Nanobody variants against an acidic patch on a Gordonia transporter

This site asks a binder to accommodate several glutamates and a lysine while covering a modest nonpolar patch, where a strand, a helix and a loop come together. Charged groups and exposed backbone are costly to take out of water unless they find new partners. The target is a transporter from Gordonia, possibly just one domain of it, and the binder is a 124-residue nanobody.

Target sequence: MKLSIRNQLAGEVVSVTLGAVNATIKVRLDGGDQIVTSSITKEAAEELGLAEGSRVFALVKASEVSIGVPD

Starting nanobody: QVQLQESGGGLVQAGGSLRLSCTTSGRTVGINLESWFRQAPGEEREFVGAILVDSGRTYYADSVKGRFTISRDNAKNTFYLQMNSLKTEDTAVYYCAAKSGNLVSFRAERFDYWGQGTQVTVSS

Backbone model:
Amino acid sequence: MKLSIRNQLAGEVVSVTLGAVNATIKVRLDGGDQIVTSSITKEAAEELGLAEGSRVFALVKASEVSIGVPD
Amino acid sequence: QVQLQESGGGLVQAGGSLRLSCTTSGRTVGINLESWFRQAPGEEREFVGAILVDSGRTYYADSVKGRFTISRDNAKNTFYLQMNSLKTEDTAVYYCAAKSGNLVSFRAERFDYWGQGTQVTVSS
Repeated sequence: MKLSIRNQLAGEVVSVTLGAVNATIKVRLDGGDQIVTSSITKEAAEELGLAEGSRVFALVKASEVSIGVPD
Repeated sequence: QVQLQESGGGLVQAGGSLRLSCTTSGRTVGINLESWFRQAPGEEREFVGAILVDSGRTYYADSVKGRFTISRDNAKNTFYLQMNSLKTEDTAVYYCAAKSGNLVSFRAERFDYWGQGTQVTVSS
């Protein structure tokens, strides 16, 4: 599968929390301790077989990445 | 409290099949994941597979994919491990386990309830 999404960040799932209609996925990115949070449908999380320890890519469109400059 | 009891273990020849059962009793409200683990002599306890109680979605360790199947009978509060194409490497004590909450994890320390174990021995 080819994706138009520019940011494809490899990582490991550290938690999958199933809610009533959604799932909250926290991913530790490779190379450090940064955590990215994703919210997807419960059905998608189940169909993807996501669980603690899953190897994934966090996918973020370029337009959804904001830049802040620290003080 | 939740109580788990395995049954169906035994001796089987390589290439054969065996079906394990785990009966769940007590206060089962809040259980989200039911799982099978196994432990061979001198080894750490290993995840085999799991089933989400709500949806019936199943998960398997790579070493058993395509050979083992987990299913659940809601009316009997029982879940099963169907083991096909057994190998001598599958010899172990098999434990059923269950966890409460909403976290999806296959780490043994995340599981709140455990059965006593049933021996499966696969002879060549």

All structures and binding effects described here are computed, not measured at the bench. Numbering runs sequentially along each chain, without an antibody scheme.

In the starting model, the nanobody's CDR2 faces the target helix bearing Lys42, Glu46 and Glu47. CDR3 makes backbone hydrogen bonds to target Val16 and Leu18 in the strand and to Glu52 in the loop.

1. The binder bearing S105D and F106K is predicted to hold the target far less well than the starting design. Binder Ser105 hydrogen-bonds to target Glu52 and Phe106 rests on target Ala51, whereas the variant cannot be placed reliably. A carboxylate beside Glu52 and the loss of an aromatic ring could both contribute. Neither mutation is kept.

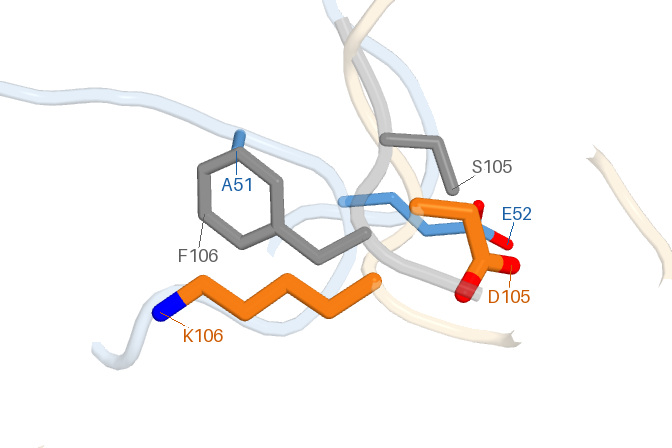
S105D and F106K, laid onto the earlier pose near target Ala51 and Glu52, with old side chains gray, new ones orange and target residues blue. Dashes in these pictures mark polar contacts in a single prediction; a bond that most other predictions lack is treated as absent in the text.

2. The R107Y variant is expected to associate more readily than the starting design. Binder Arg107 forms a salt bridge with target Glu52; tyrosine gives that up but still lies against the glutamate. Elsewhere, binder Asp54 comes close to the like-charged target Glu46. Since binder Arg110 also pairs with Glu52, packing may matter more than charge at 107. This becomes the best design so far.

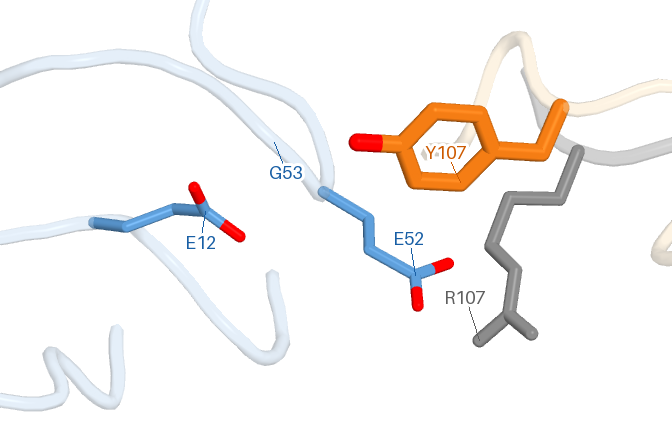
R107Y beside target Glu12, Glu52 and Gly53.

3. Y59F is likely a wash. Either ring at binder position 59 sits against target Gly49, which suggests that the hydroxyl adds little in this design. Tyrosine stays.

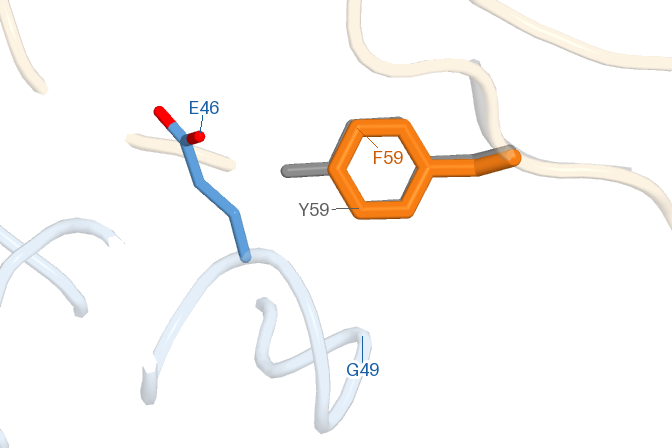
Y59F with target Glu46 and Gly49.

4. With S105K, modelled binding is far weaker than for the best design so far. The mutation removes the hydroxyl that bonds to target Glu52, and no dependable pose emerges. Lysine would complement the charge, so the trouble is probably a long side chain in a spot suited to a short one. Ser105 is retained.

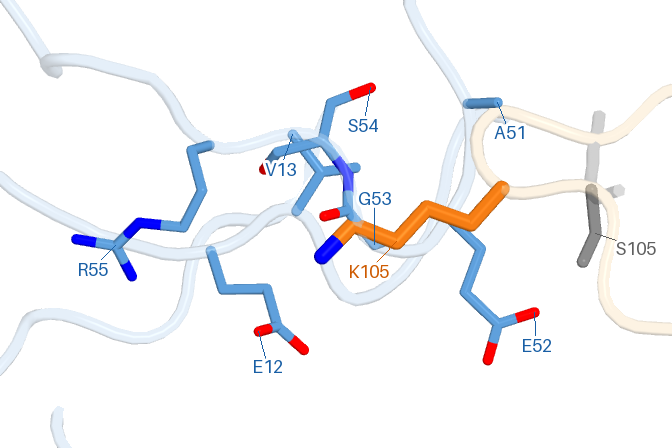
S105K, laid onto the earlier pose, among target residues including Ala51, Glu52 and Gly53.

5. V29S and L103T together make predicted binding much stronger. Binder position 29, in CDR1, has no lasting contact with the target before or after. Leu103 leans on target Thr17 in the preceding model, while threonine only grazes Val16 and Thr17. The contacts do not explain the gain, though threonine might favor an extended backbone alongside the target strand. Both mutations are carried forward, and neither can be credited alone.

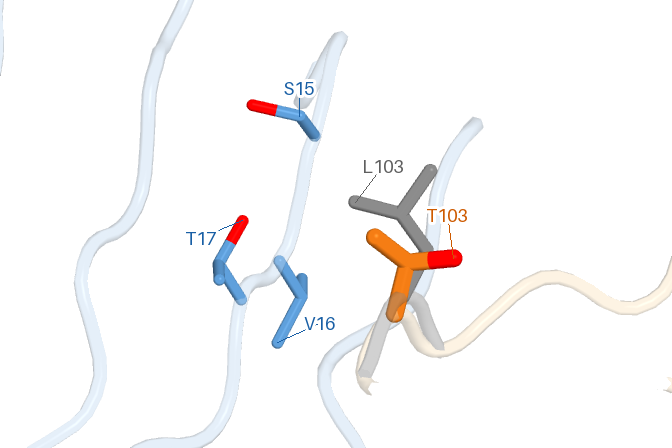
L103T alongside target Ser15, Val16 and Thr17.

6. For V104W, the prediction is that binding worsens sharply. Binder Val104 nestles among target Val16, Leu18 and Ala51, its backbone bonded to Val16 and Glu52. Tryptophan preserves those bonds but leaves Ala51 and reaches Ala45, Glu46 and Gly49. Binder Tyr59 gains a hydrogen bond to the Glu46 backbone, while binder Leu52 loses touch with Leu18. The indole seems too bulky to fit without disturbing its neighbors, and it is dropped.

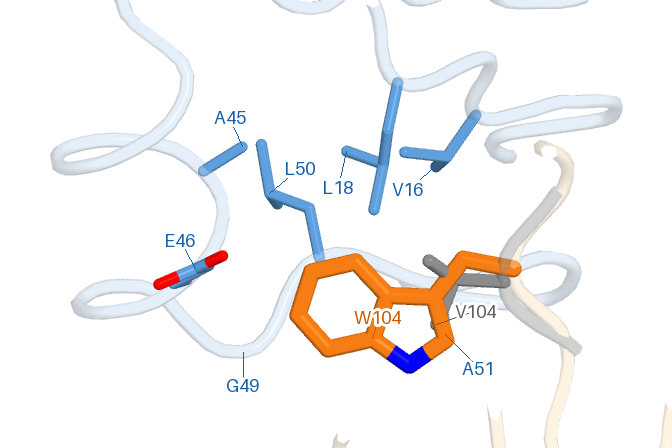
V104W among target Val16, Leu18, Ala45, Glu46, Gly49 and Ala51.

7. The binder carrying L52N and T103L is computed to stick far less well than the best design so far. Binder Leu52 covers target Leu18 and Glu46, which asparagine hardly reaches. The restored Leu103 meets target Ser15, and the salt bridge from binder Asp54 to target Lys42 disappears. Lost nonpolar contact and the partial reversal of variant 5 are both plausible causes. The pair is discarded.

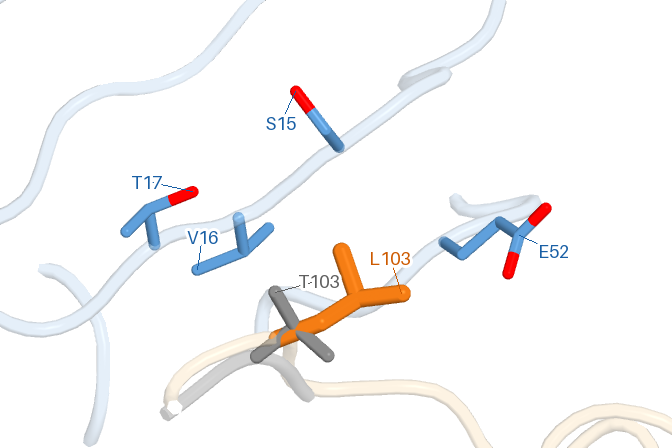
T103L with target Ser15, Val16, Thr17 and Glu52.

8. The variant with N102G and V104I is predicted to associate much less readily than the best design so far. Gly102 keeps the backbone bond to target Leu18, and Ile104 has the same partners as valine, so the contacts offer no explanation. Glycine may loosen CDR3, or isoleucine may fit awkwardly. Neither goes forward.

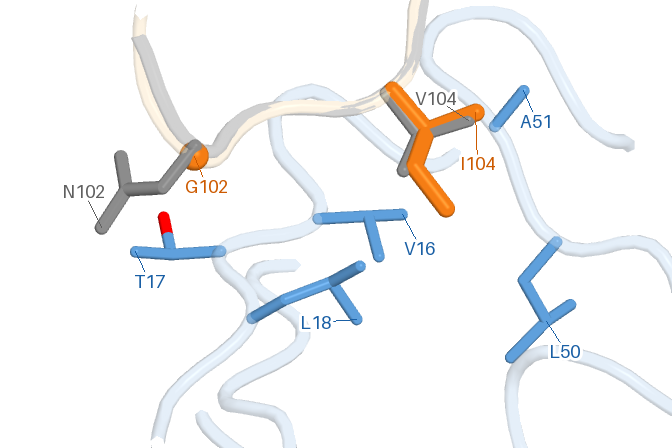
N102G and V104I near target Val16, Thr17, Leu18 and Ala51.

9. Y59R with T103S is likely a setback. Arginine replaces the ring's packing against target Gly49 with a hydrogen bond to its backbone, and Ser103 skims the strand as threonine does. Binder Arg57 gains salt bridges to target Glu46 and Glu47, while binder Leu52 parts from target Leu18. The new ion pairs may not repay the lost packing, and the variant is set aside.

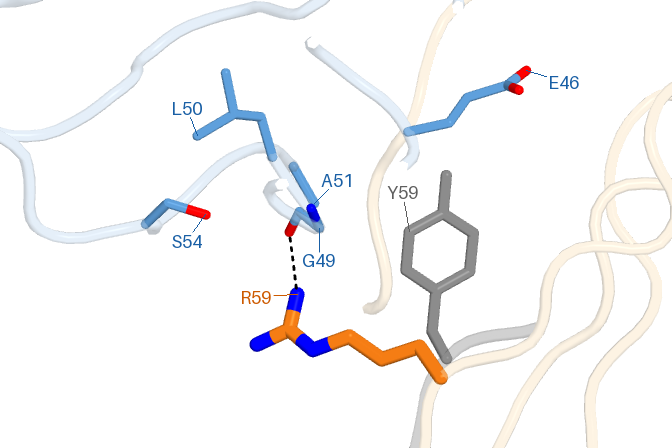
Y59R near target Glu46, Gly49, Leu50 and Ala51.

10. With V104M and E109R, modelled binding is stronger than for the best design so far. Methionine keeps valine's backbone bonds and its contacts with target Val16, Leu18 and Ala51. Binder Glu109 has no steady partner, but Arg109 forms a salt bridge with target Glu52. Binder Tyr59 also settles against target Glu46 and bonds to its backbone. Both a pliable nonpolar chain and a charge reversal near an acid could help. The pair is adopted.

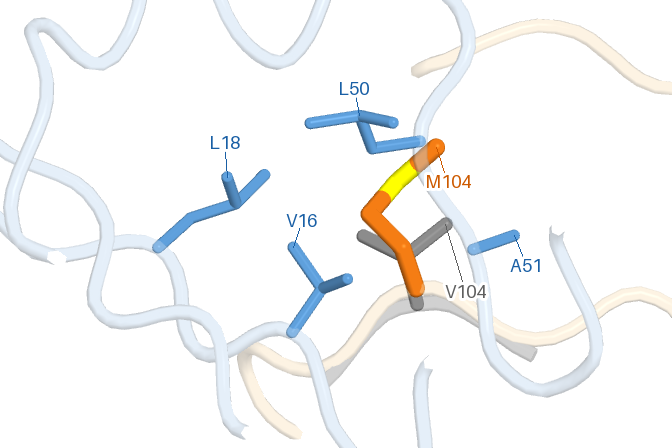
V104M among target Val16, Leu18, Leu50 and Ala51.

11. M104L and S105N make computed binding far weaker. Met104 on the nonpolar patch and Ser105, bonded to target Glu52, are replaced at once, and the resulting pose is too uncertain to interpret. Variants 1 and 4 cast suspicion on the loss of serine, although leucine may share the blame. Neither is kept.

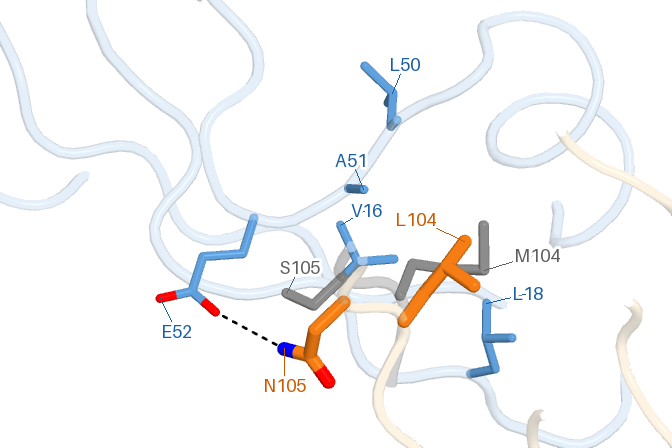
M104L and S105N with target Val16, Leu18, Ala51 and Glu52.

12. For Y59R on its own, binding is predicted to worsen. Binder Tyr59 now lies across target Glu46 and Gly49 and bonds to the Glu46 backbone; arginine offers only a bond to the Gly49 backbone. Given that phenylalanine is tolerated in variant 3, the ring looks like the useful feature. Tyr59 remains.

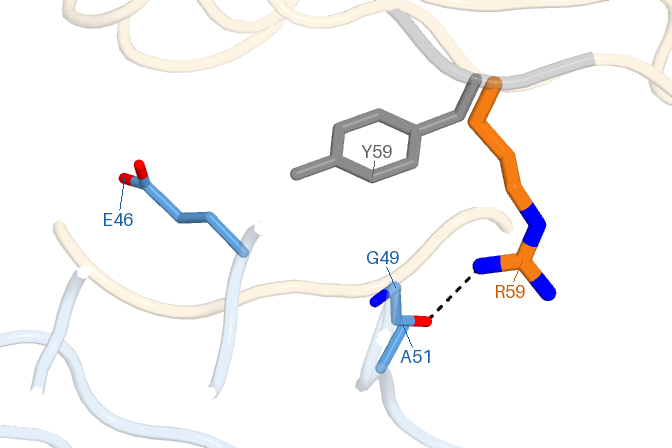
Y59R beside target Glu46, Gly49 and Ala51.

13. The binder bearing Y59R and R110K is expected to hold on far less well than the best design so far. Position 59 makes the same trade as before. Lys110 preserves the salt bridge to target Glu52, but binder Tyr107 loses contact with target Gly53. The larger drop than with Y59R alone suggests that lysine is an incomplete substitute for arginine, at least in this pairing. Both mutations are dropped.

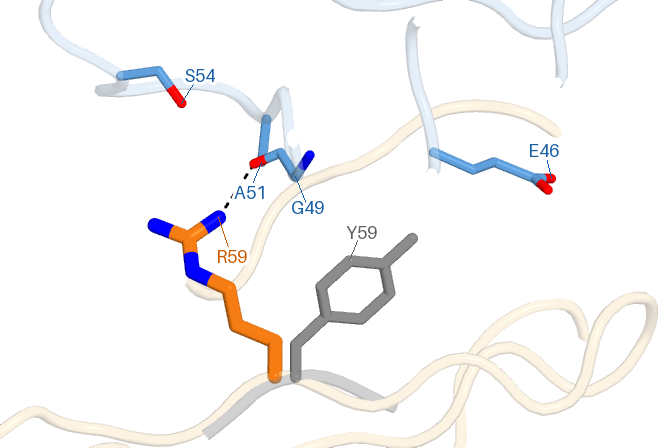
Y59R with target Glu46, Gly49, Ala51 and Ser54.

14. T103W is likely a step backward. Tryptophan, like threonine, only brushes target Val16 and Thr17. The large ring apparently finds nothing more to bury and may suit the CDR3 backbone less well, though the contacts show no clear cause. Thr103 stays.

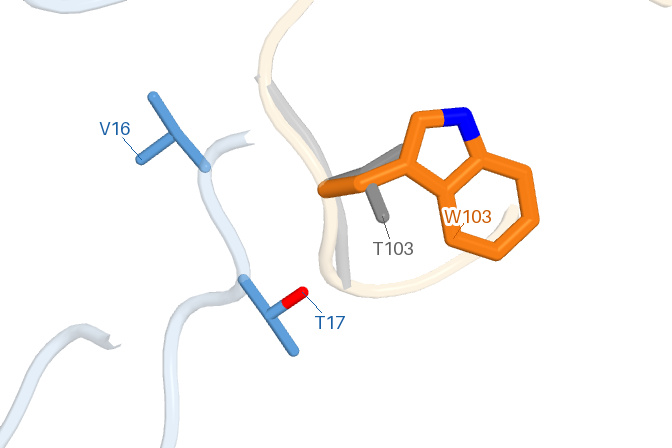
T103W next to target Val16 and Thr17.

15. With S55P and F106Y, predicted binding falls below that of the best design so far. Proline touches target Glu46 but cannot donate the hydrogen bond that binder Ser55 supplies. Nearby, binder Asp54 loses its salt bridge to target Lys42, along with its unfavorable approach to Glu46. Tyr106 rests on target Ala51 as phenylalanine does. The visible changes are in CDR2, but the effects are not separated, and neither mutation is kept.

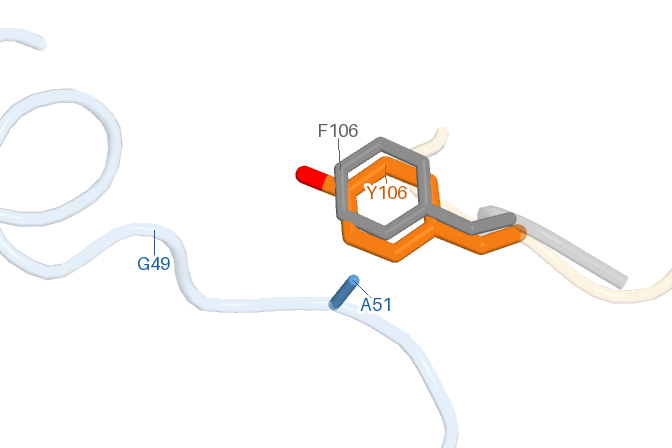
F106Y near target Gly49 and Ala51.

16. R110E makes modelled binding weaker. The salt bridge from binder Arg110 to target Glu52 gives way to neighboring carboxylates, so repulsion in place of attraction is the natural reading. Arg110 is retained.

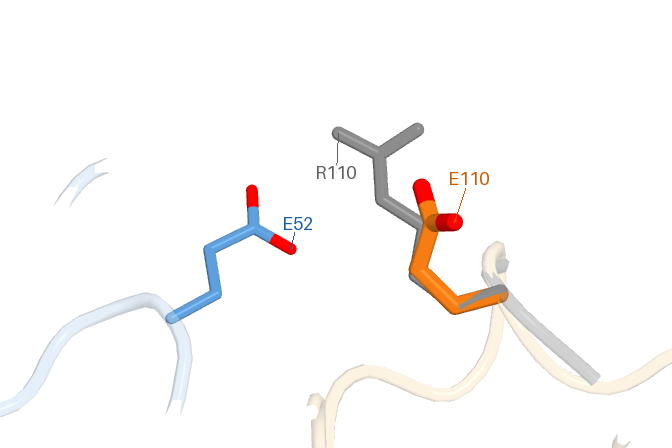
R110E beside target Glu52.

17. For S100D with M104I, binding is computed to worsen. Binder position 100 makes no consistent target contact as either residue. Ile104 keeps methionine's partners, but binder Tyr59 loses its packing and hydrogen bond with target Glu46. A branched residue at 104 might shift the fit, or added negative charge might be unwelcome near an acidic site. The variant is not adopted.

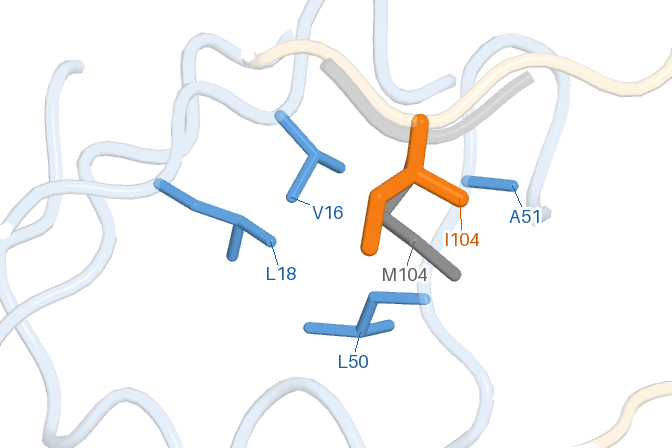
M104I among target Val16, Leu18, Leu50 and Ala51.

The best design overall is variant 10, which carries V29S, L103T, V104M, R107Y and E109R. It is predicted to bind far better than the start, and its interface is modelled with confidence.

Final nanobody: QVQLQESGGGLVQAGGSLRLSCTTSGRTSGINLESWFRQAPGEEREFVGAILVDSGRTYYADSVKGRFTISRDNAKNTFYLQMNSLKTEDTAVYYCAAKSGNTMSFYARRFDYWGQGTQVTVSS

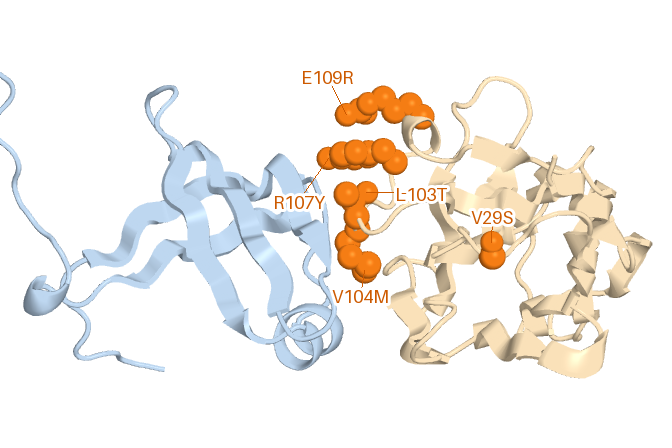
The whole final complex, with the target pale blue, the binder pale orange and the side chains that differ from the start as orange spheres.

The predictions favor a CDR3 whose backbone, at positions 102 and 104, bonds to target Leu18, Val16 and Glu52. Position 104 suits a moderately sized nonpolar side chain, methionine or valine, against Val16, Leu18 and Ala51, with threonine preceding it and Phe106 also covering Ala51. Around target Glu52, the preferred arrangement is a small hydroxyl at binder 105, tyrosine at 107 and arginines at 109 and 110.

In CDR2, the models favor an aromatic ring at 59 over target Gly49. The best design also keeps binder Leu52, Ser55 and Arg57 against target Glu46, and binder Asp54 paired with target Lys42, though none of these is tested singly. The changes to avoid are tryptophan at 103 or 104, a larger or charged residue at 105, and an acid at 110; isoleucine and leucine at 104 also fare poorly, but appear only alongside other mutations. Acidic as this site is, positive charge is favored only in particular places, and it does not make up for the ring at 59 or the serine at 105.